The target was a phytochrome chromophore attachment site domain-containing protein from Oscillatoriales.

Target sequence: MNFSSTPNEFNNIEDFEHKPDSADPGLQRFALRLKTSMGRDTLIQKELDKLRTQLKCDRVVLYYFYSQWKGQVTFESLSNATLSIYGSTGADECFNHQYAQDYQKGRITAITDIETEAIHPCHQNFLRSLSIRANLVVPVIVSNELWGLLIAHHCQHPHVWNSAELDGMKVVAETLSTAPEIIDFKK

Starting nanobody, numbered sequentially along the chain: EVQLLESGGGEVQPGGSLRLSCAASGFTVSDYYMSWYRQAPGKQREWVSTITTSGSTYYAESVKGRFTISRDNAKNTLYLQMSSLRAEDTAVYYCAATDNYLSAPAAQRSGFYEYWGQGTLVTVKP

The predicted pose of the binder on its target:
Amino acid sequence: MNFSSTPNEFNNIEDFEHKPDSADPGLQRFALRLKTSMGRDTLIQKELDKLRTQLKCDRVVLYYFYSQWKGQVTFESLSNATLSIYGSTGADECFNHQYAQDYQKGRITAITDIETEAIHPCHQNFLRSLSIRANLVVPVIVSNELWGLLIAHHCQHPHVWNSAELDGMKVVAETLSTAPEIIDFKK
Amino acid sequence: EVQLLESGGGEVQPGGSLRLSCAASGFTVSDYYMSWYRQAPGKQREWVSTITTSGSTYYAESVKGRFTISRDNAKNTLYLQMSSLRAEDTAVYYCAATDNYLSAPAAQRSGFYEYWGQGTLVTVKP
């Protein structure tokens, strides 16, 4: 245990990497919660980055449901930082609970180009405001509840999604839905 | 349990007609994207036609004008009416279904379909 210091011999960052020297059980429980939460976030971010690289698309996000059919984008992997939609919600008047119920049943969405599909004008304008052209959505079901949506975008052109891309999305959704880091925090 | 059972295949002369049927159980055909695929010996499975939940129909260029996809909701059955048949139409024909939300180009990709029939053979004699 080497730490804090005397005046002149400890101006450097030598020891390392100390954990807190505390006997306080409350502090230890907080540190464990923090470590576990960081592990979950690291898993999610790593999986999104791998998926975006595999798909060669502009954006992959996790839309997390913090209550029944209310959620927001909480993680992103981006080809360009200007494409960020972090914190975006689907709680506008155009989004309805029928879409969430369909995802709860395991349905996916694969749209080649939002500009050519028969989409409600209000919803189309919302997607357009997020710079979405091609849209691929797979639900993440944890313990039989809709936990999130895994979403991939091409932002600059249409894209016809193929089976390998869908399979890649499903593999990541399965990895997240069965990971202890996620199951243990679902409450 | 979802099941798809094709029937109506057989031998036919060039220029002839055949109607394929796909009887569905475990779901309502109008709630699903339904497609026909075919596979000739030694070839890859290829898309033939799709009918969407809204009833819009799409066809591969090679069959356009000759084949008609339809469904009968009362019988819970998908049909493919084939006419002006050619030797190159010889294949095993498969019925496929999904409840995914697909744009028409995505619906032409076999990987977006979870449910498949066993197939029915269509032979057009030389």

All structures and binding outcomes here were computed from modelled complexes, and none was measured.

The model predicted that Ala106Val, in the binder's CDR3 loop, greatly strengthened the interface. Alanine had only grazed target Ala110, Thr112 and Val160, whereas valine rested against target Ala110 and Trp161, suggesting that its branched side chain better filled a nonpolar patch. Binder Asp99 lost its salt bridge to target Arg107, and binder Tyr101 traded a hydrogen bond with target Asp102 for contacts with Ile111 and Glu117. This design became the parent sequence.

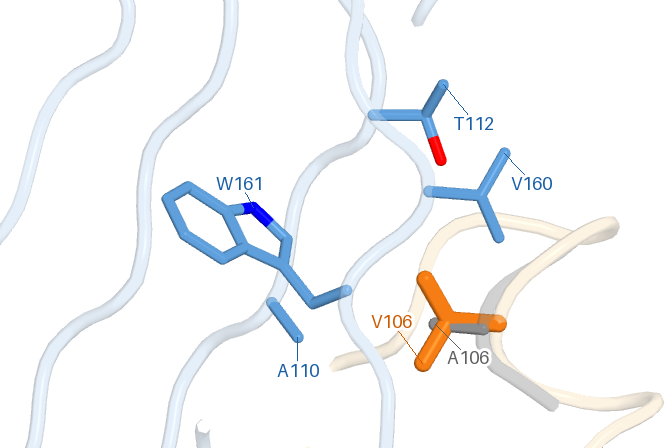
Ala106Val beside target Ala110 and Trp161, with the old side chain in gray, the new one in orange and target residues in blue. Only one of the repeated predictions is pictured each time, with dashes for its possible hydrogen bonds; only those that persist from model to model count as bonds in the text.

Introducing Arg109Gln gave tighter predicted binding. Glutamine kept arginine's hydrogen bond to the backbone of target Trp161 and added packing against target Asn162, so the shorter, neutral side chain may have fitted more closely. Binder Tyr101 also moved its hydrogen bond from target Glu117 to the backbone of Ala118. The substitution was carried forward.

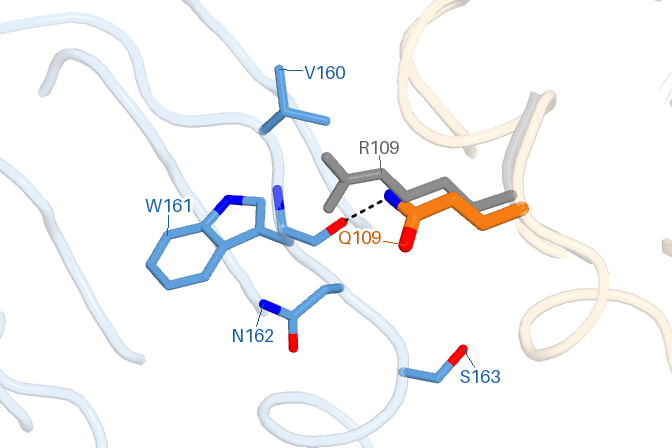
Arg109Gln near target Trp161 and Asn162.

The Asn100Pro/Pro105Arg/Gln109Asn design was expected to associate far less readily than the parent sequence and was dropped. It could not be placed reliably on the target, so its contacts were unknown. Binder Asn100 had hydrogen bonded to the backbone of target Ile108, and a rigid proline might have distorted that stretch, but the three effects could not be separated.

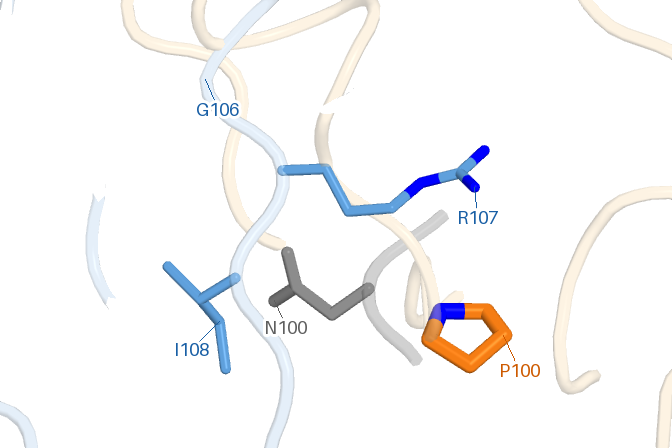
Asn100Pro laid onto the earlier design's pose, near target Gly106, Arg107 and Ile108.

Asp99Phe/Asn100Ala/Tyr101Lys likely made a better binder than the parent sequence, according to the model. Phe99 kept a backbone hydrogen bond to target Arg107 and now lay against target Asp102, Lys105 and Arg107, whose side-chain carbons can support an aromatic ring. Ala100 still touched target Ile108 but lost the hydrogen bond. Lys101 gave up tyrosine's side-chain contacts while preserving the backbone pairing with target Ile108 and Ala110. All three substitutions were kept, though this design alone could not apportion the credit.

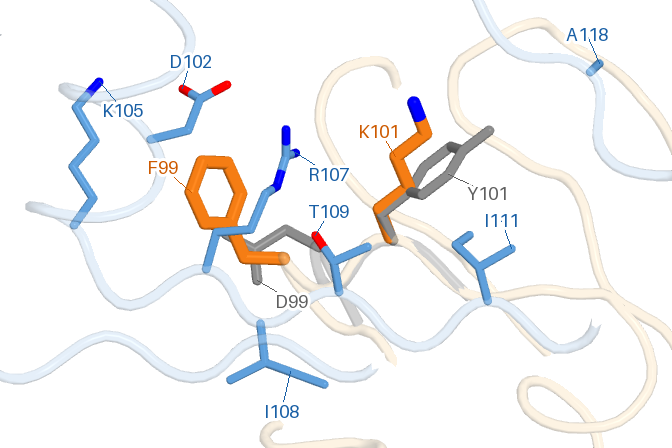
Tyr101Lys and Asp99Phe with target Asp102, Lys105, Arg107, Ile108 and Ile111.

In the model, Pro105Gln left the interface about as strong as before. Glutamine leaned on target Val160 just as proline had, suggesting that this contact did not require the proline ring. The parent sequence was retained.

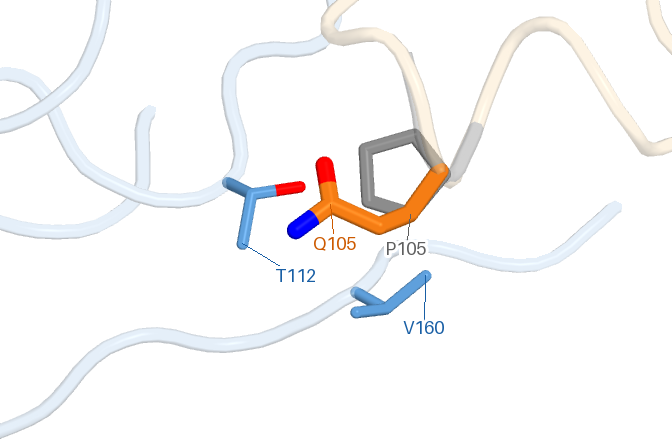
Pro105Gln beside target Thr112 and Val160.

With Ser103Tyr, predicted binding became much looser. Serine had hydrogen bonded to target Glu117 and the backbone of target Thr112. Tyrosine kept the backbone pairing with target Ala110 and reached Ile119, but lost both of those bonds. The site appeared to suit a small hydroxyl close to the main chain, and serine stayed.

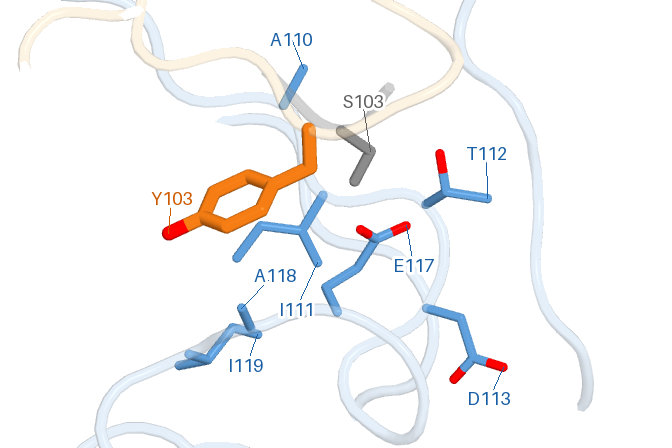
Ser103Tyr among target Ile111, Thr112, Glu117 and Ile119.

The Gln109Ser design was predicted to associate less readily than the parent sequence and was set aside. Serine only brushed target Ser163, and was probably too short to reproduce glutamine's hydrogen bond to target Trp161 or its packing against Asn162.

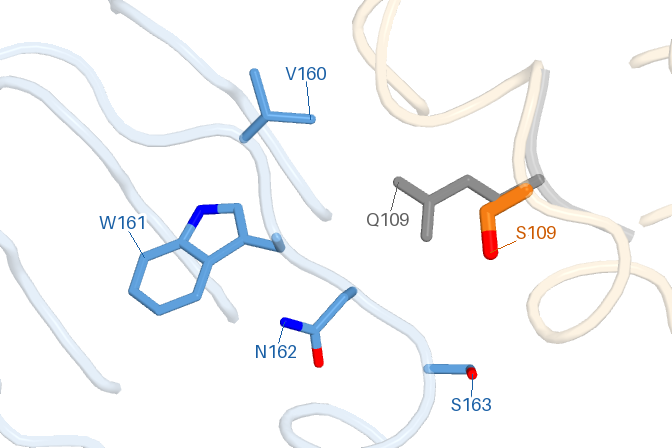
Gln109Ser near target Trp161, Asn162 and Ser163.

Ala100Asp was expected to make a poorer binder than the parent sequence. Aspartate kept the packing against target Ile108 and even added a hydrogen bond to its backbone, so the contacts did not explain the loss. One possibility was the cost of partly shielding a charge from water. Alanine was retained.

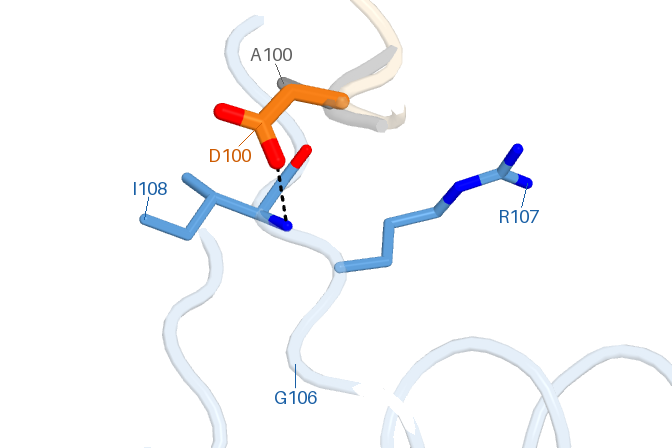
Ala100Asp beside target Arg107 and Ile108.

The model indicated that Phe99Asp greatly weakened the interface, and it was discarded. The restored aspartate made only glancing contact with target Arg107 and no longer reached Asp102 or Lys105, while binder Phe112 lost its contact with target Ser163. This single reversal suggested that Phe99 had been an important part of the earlier triple substitution.

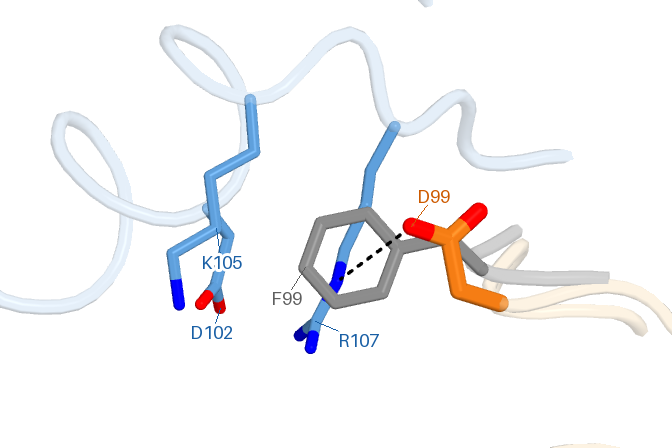
Phe99Asp with target Asp102, Lys105 and Arg107.

Introducing Ser103Arg led to much looser predicted binding, and the design was rejected. Although arginine could in principle pair with target Glu117, no dependable binding geometry emerged. As with tyrosine, the side chain may have been too large for the space that serine occupied.

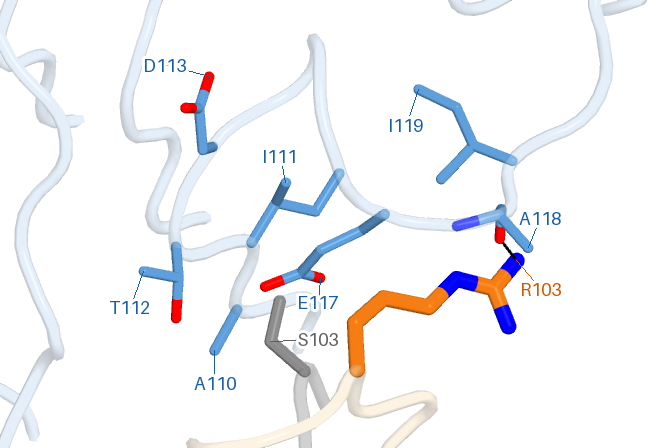
Ser103Arg near target Thr112, Asp113 and Glu117.

The Lys101Tyr/Ala104Pro/Pro105Gly design was predicted to associate about as readily as the parent sequence and did not replace it. Tyr101 packed against target Thr109 and Ile111 and hydrogen bonded to Glu117. Pro104 skimmed target Glu117, where alanine had made no steady contact, and Gly105 nearly lost touch with target Val160. The backbone hydrogen bond of binder Phe99 shifted from target Arg107 to Ile108. Gains and losses may have cancelled, or each may have mattered little.

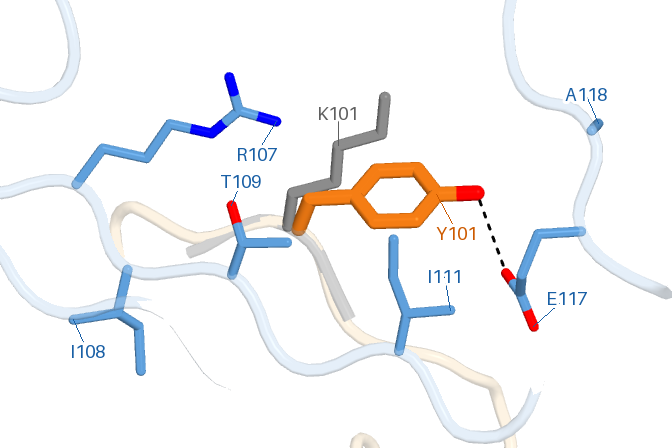
Lys101Tyr with target Thr109, Ile111 and Glu117.

Leu102Val/Ser103Thr/Phe112Met was computed to be a far poorer binder than the parent sequence and was not kept. Val102 settled against target Ala110, which leucine had hardly touched. Thr103 gained a hydrogen bond to target Thr112 but lost the one to Glu117. Binder Met112 held on to target Ser163 and Leu166 while losing Ile108, Trp161 and Asn162. Binder Phe99 also slid from target Asp102 toward Gly106. The lost aromatic packing was a plausible cause, though not isolated here.

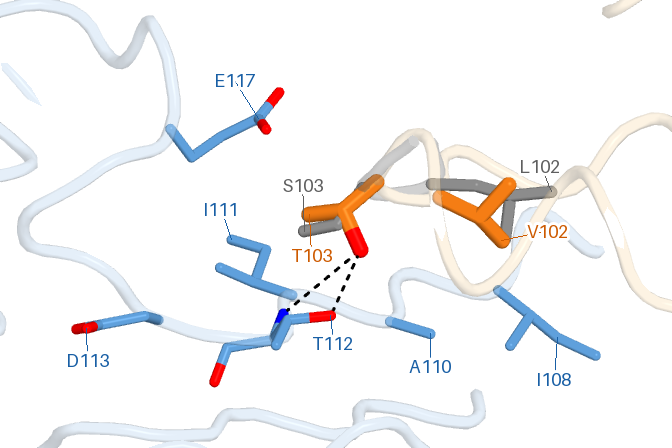
Ser103Thr and Leu102Val near target Ala110, Thr112 and Glu117.

According to the model, Phe112Leu alone sharply weakened the interface. Like methionine, leucine touched target Ser163 and Leu166 but missed Ile108, Trp161 and Asn162. Hydrophobicity was apparently not enough, and the broad ring seemed necessary to span this patch. Phenylalanine stayed.

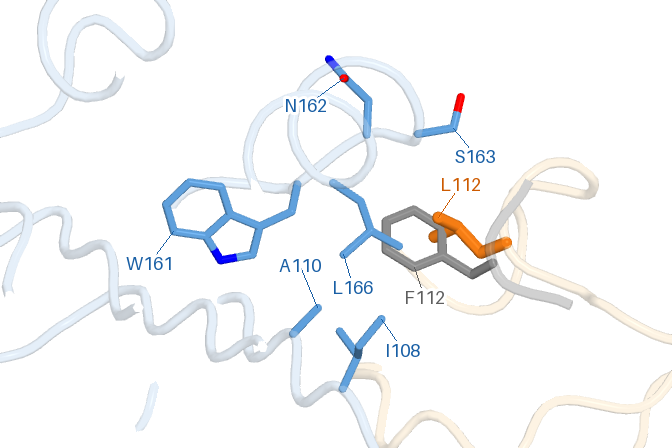
Phe112Leu among target Ile108, Trp161, Asn162, Ser163 and Leu166.

When Phe99Met was introduced, predicted binding loosened. Methionine still lay along target Lys105 and Arg107 but lost the Asp102 contact and the backbone hydrogen bond to Arg107. The penalty was smaller than with aspartate, consistent with a nonpolar chain partly replacing the ring. The parent sequence was unchanged.

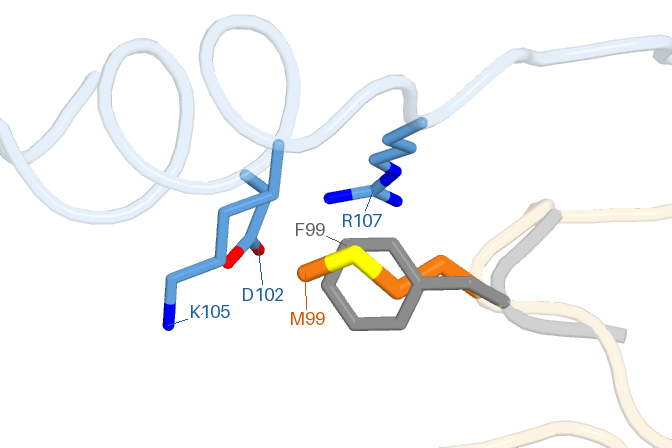
Phe99Met beside target Asp102, Lys105 and Arg107.

The Pro105Trp design was expected to associate less readily than the parent sequence and was dropped. Tryptophan rested on target Val160, as proline and glutamine had, so the contacts offered no clear explanation. Its bulk found no additional partner and may have been awkward for the loop.

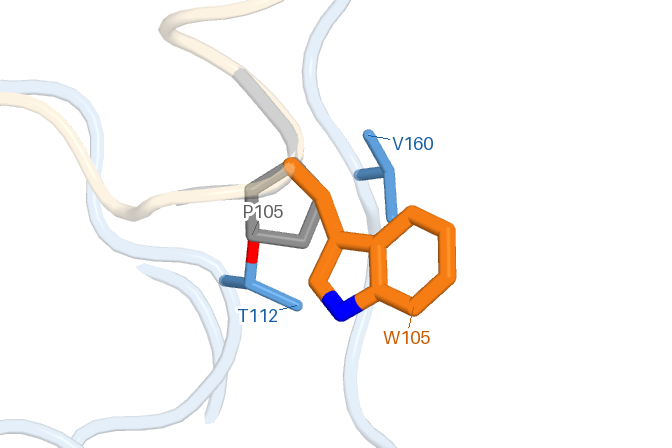
Pro105Trp near target Thr112 and Val160.

Asp31Tyr/Ser103Thr/Gln109His was predicted to make a much poorer binder than the parent sequence and was rejected. Position 31, in CDR1, only grazed target Arg107 with either residue. Thr103 again exchanged the hydrogen bond to target Glu117 for one to Thr112, and His109 stayed against target Asn162 but lost the bond to Trp161. Binder Phe112 also lost contact with target Ser163. Either missing hydrogen bond could have contributed.

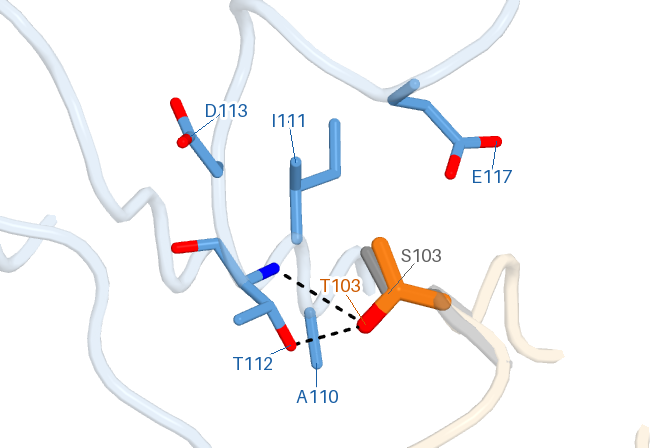
Ser103Thr with target Ile111, Thr112 and Glu117.

The model suggested that Ser103Asn/Pro105Gly/Phe112Met severely weakened the interface, and it was not adopted. The complex was too uncertain for contacts to be assigned. Binder Ser103 and Phe112 had each been sensitive to single substitutions, making them likelier causes than Gly105, which had appeared in a neutral design.

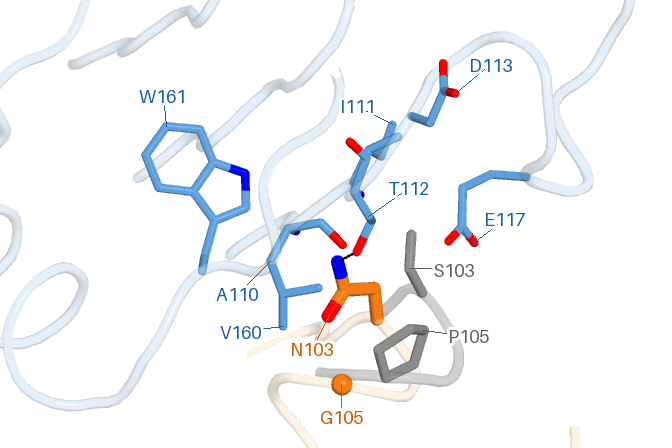
Ser103Asn and Pro105Gly near target Thr112, Glu117 and Val160.

The best design overall carried Asp99Phe/Asn100Ala/Tyr101Lys/Ala106Val/Arg109Gln. It had a confidently modelled interface and was predicted to bind far better than the starting nanobody.

Final sequence: EVQLLESGGGEVQPGGSLRLSCAASGFTVSDYYMSWYRQAPGKQREWVSTITTSGSTYYAESVKGRFTISRDNAKNTLYLQMSSLRAEDTAVYYCAATFAKLSAPVAQQSGFYEYWGQGTLVTVKP

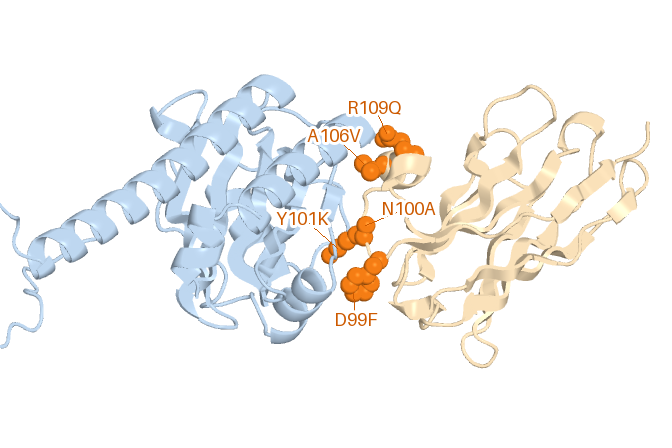
The whole final complex, with the target in pale blue, the binder in pale orange and side chains that differ from the start as orange spheres.

The predictions favored a CDR3 that paired its backbone, at positions 101 and 103, with target Ile108 and Ala110, flanked by two aromatic rings. Binder Phe99 covered target Asp102, Lys105 and Arg107, while binder Phe112 bridged target Ile108 and the region from Trp161 to Leu166. Between the rings, they favored serine at 103 for hydrogen bonds to target Thr112 and Glu117, and glutamine at 109 to reach the backbone of target Trp161. Valine was strongly preferred to alanine at 106, although its early packing was not among the final design's main contacts.

Binder positions 101 and 105 appeared more tolerant, and alanine sufficed at 100. The predictions argued against large residues at 103, aliphatic replacements for either phenylalanine, aspartate at 99 or 100, serine at 109 and tryptophan at 105.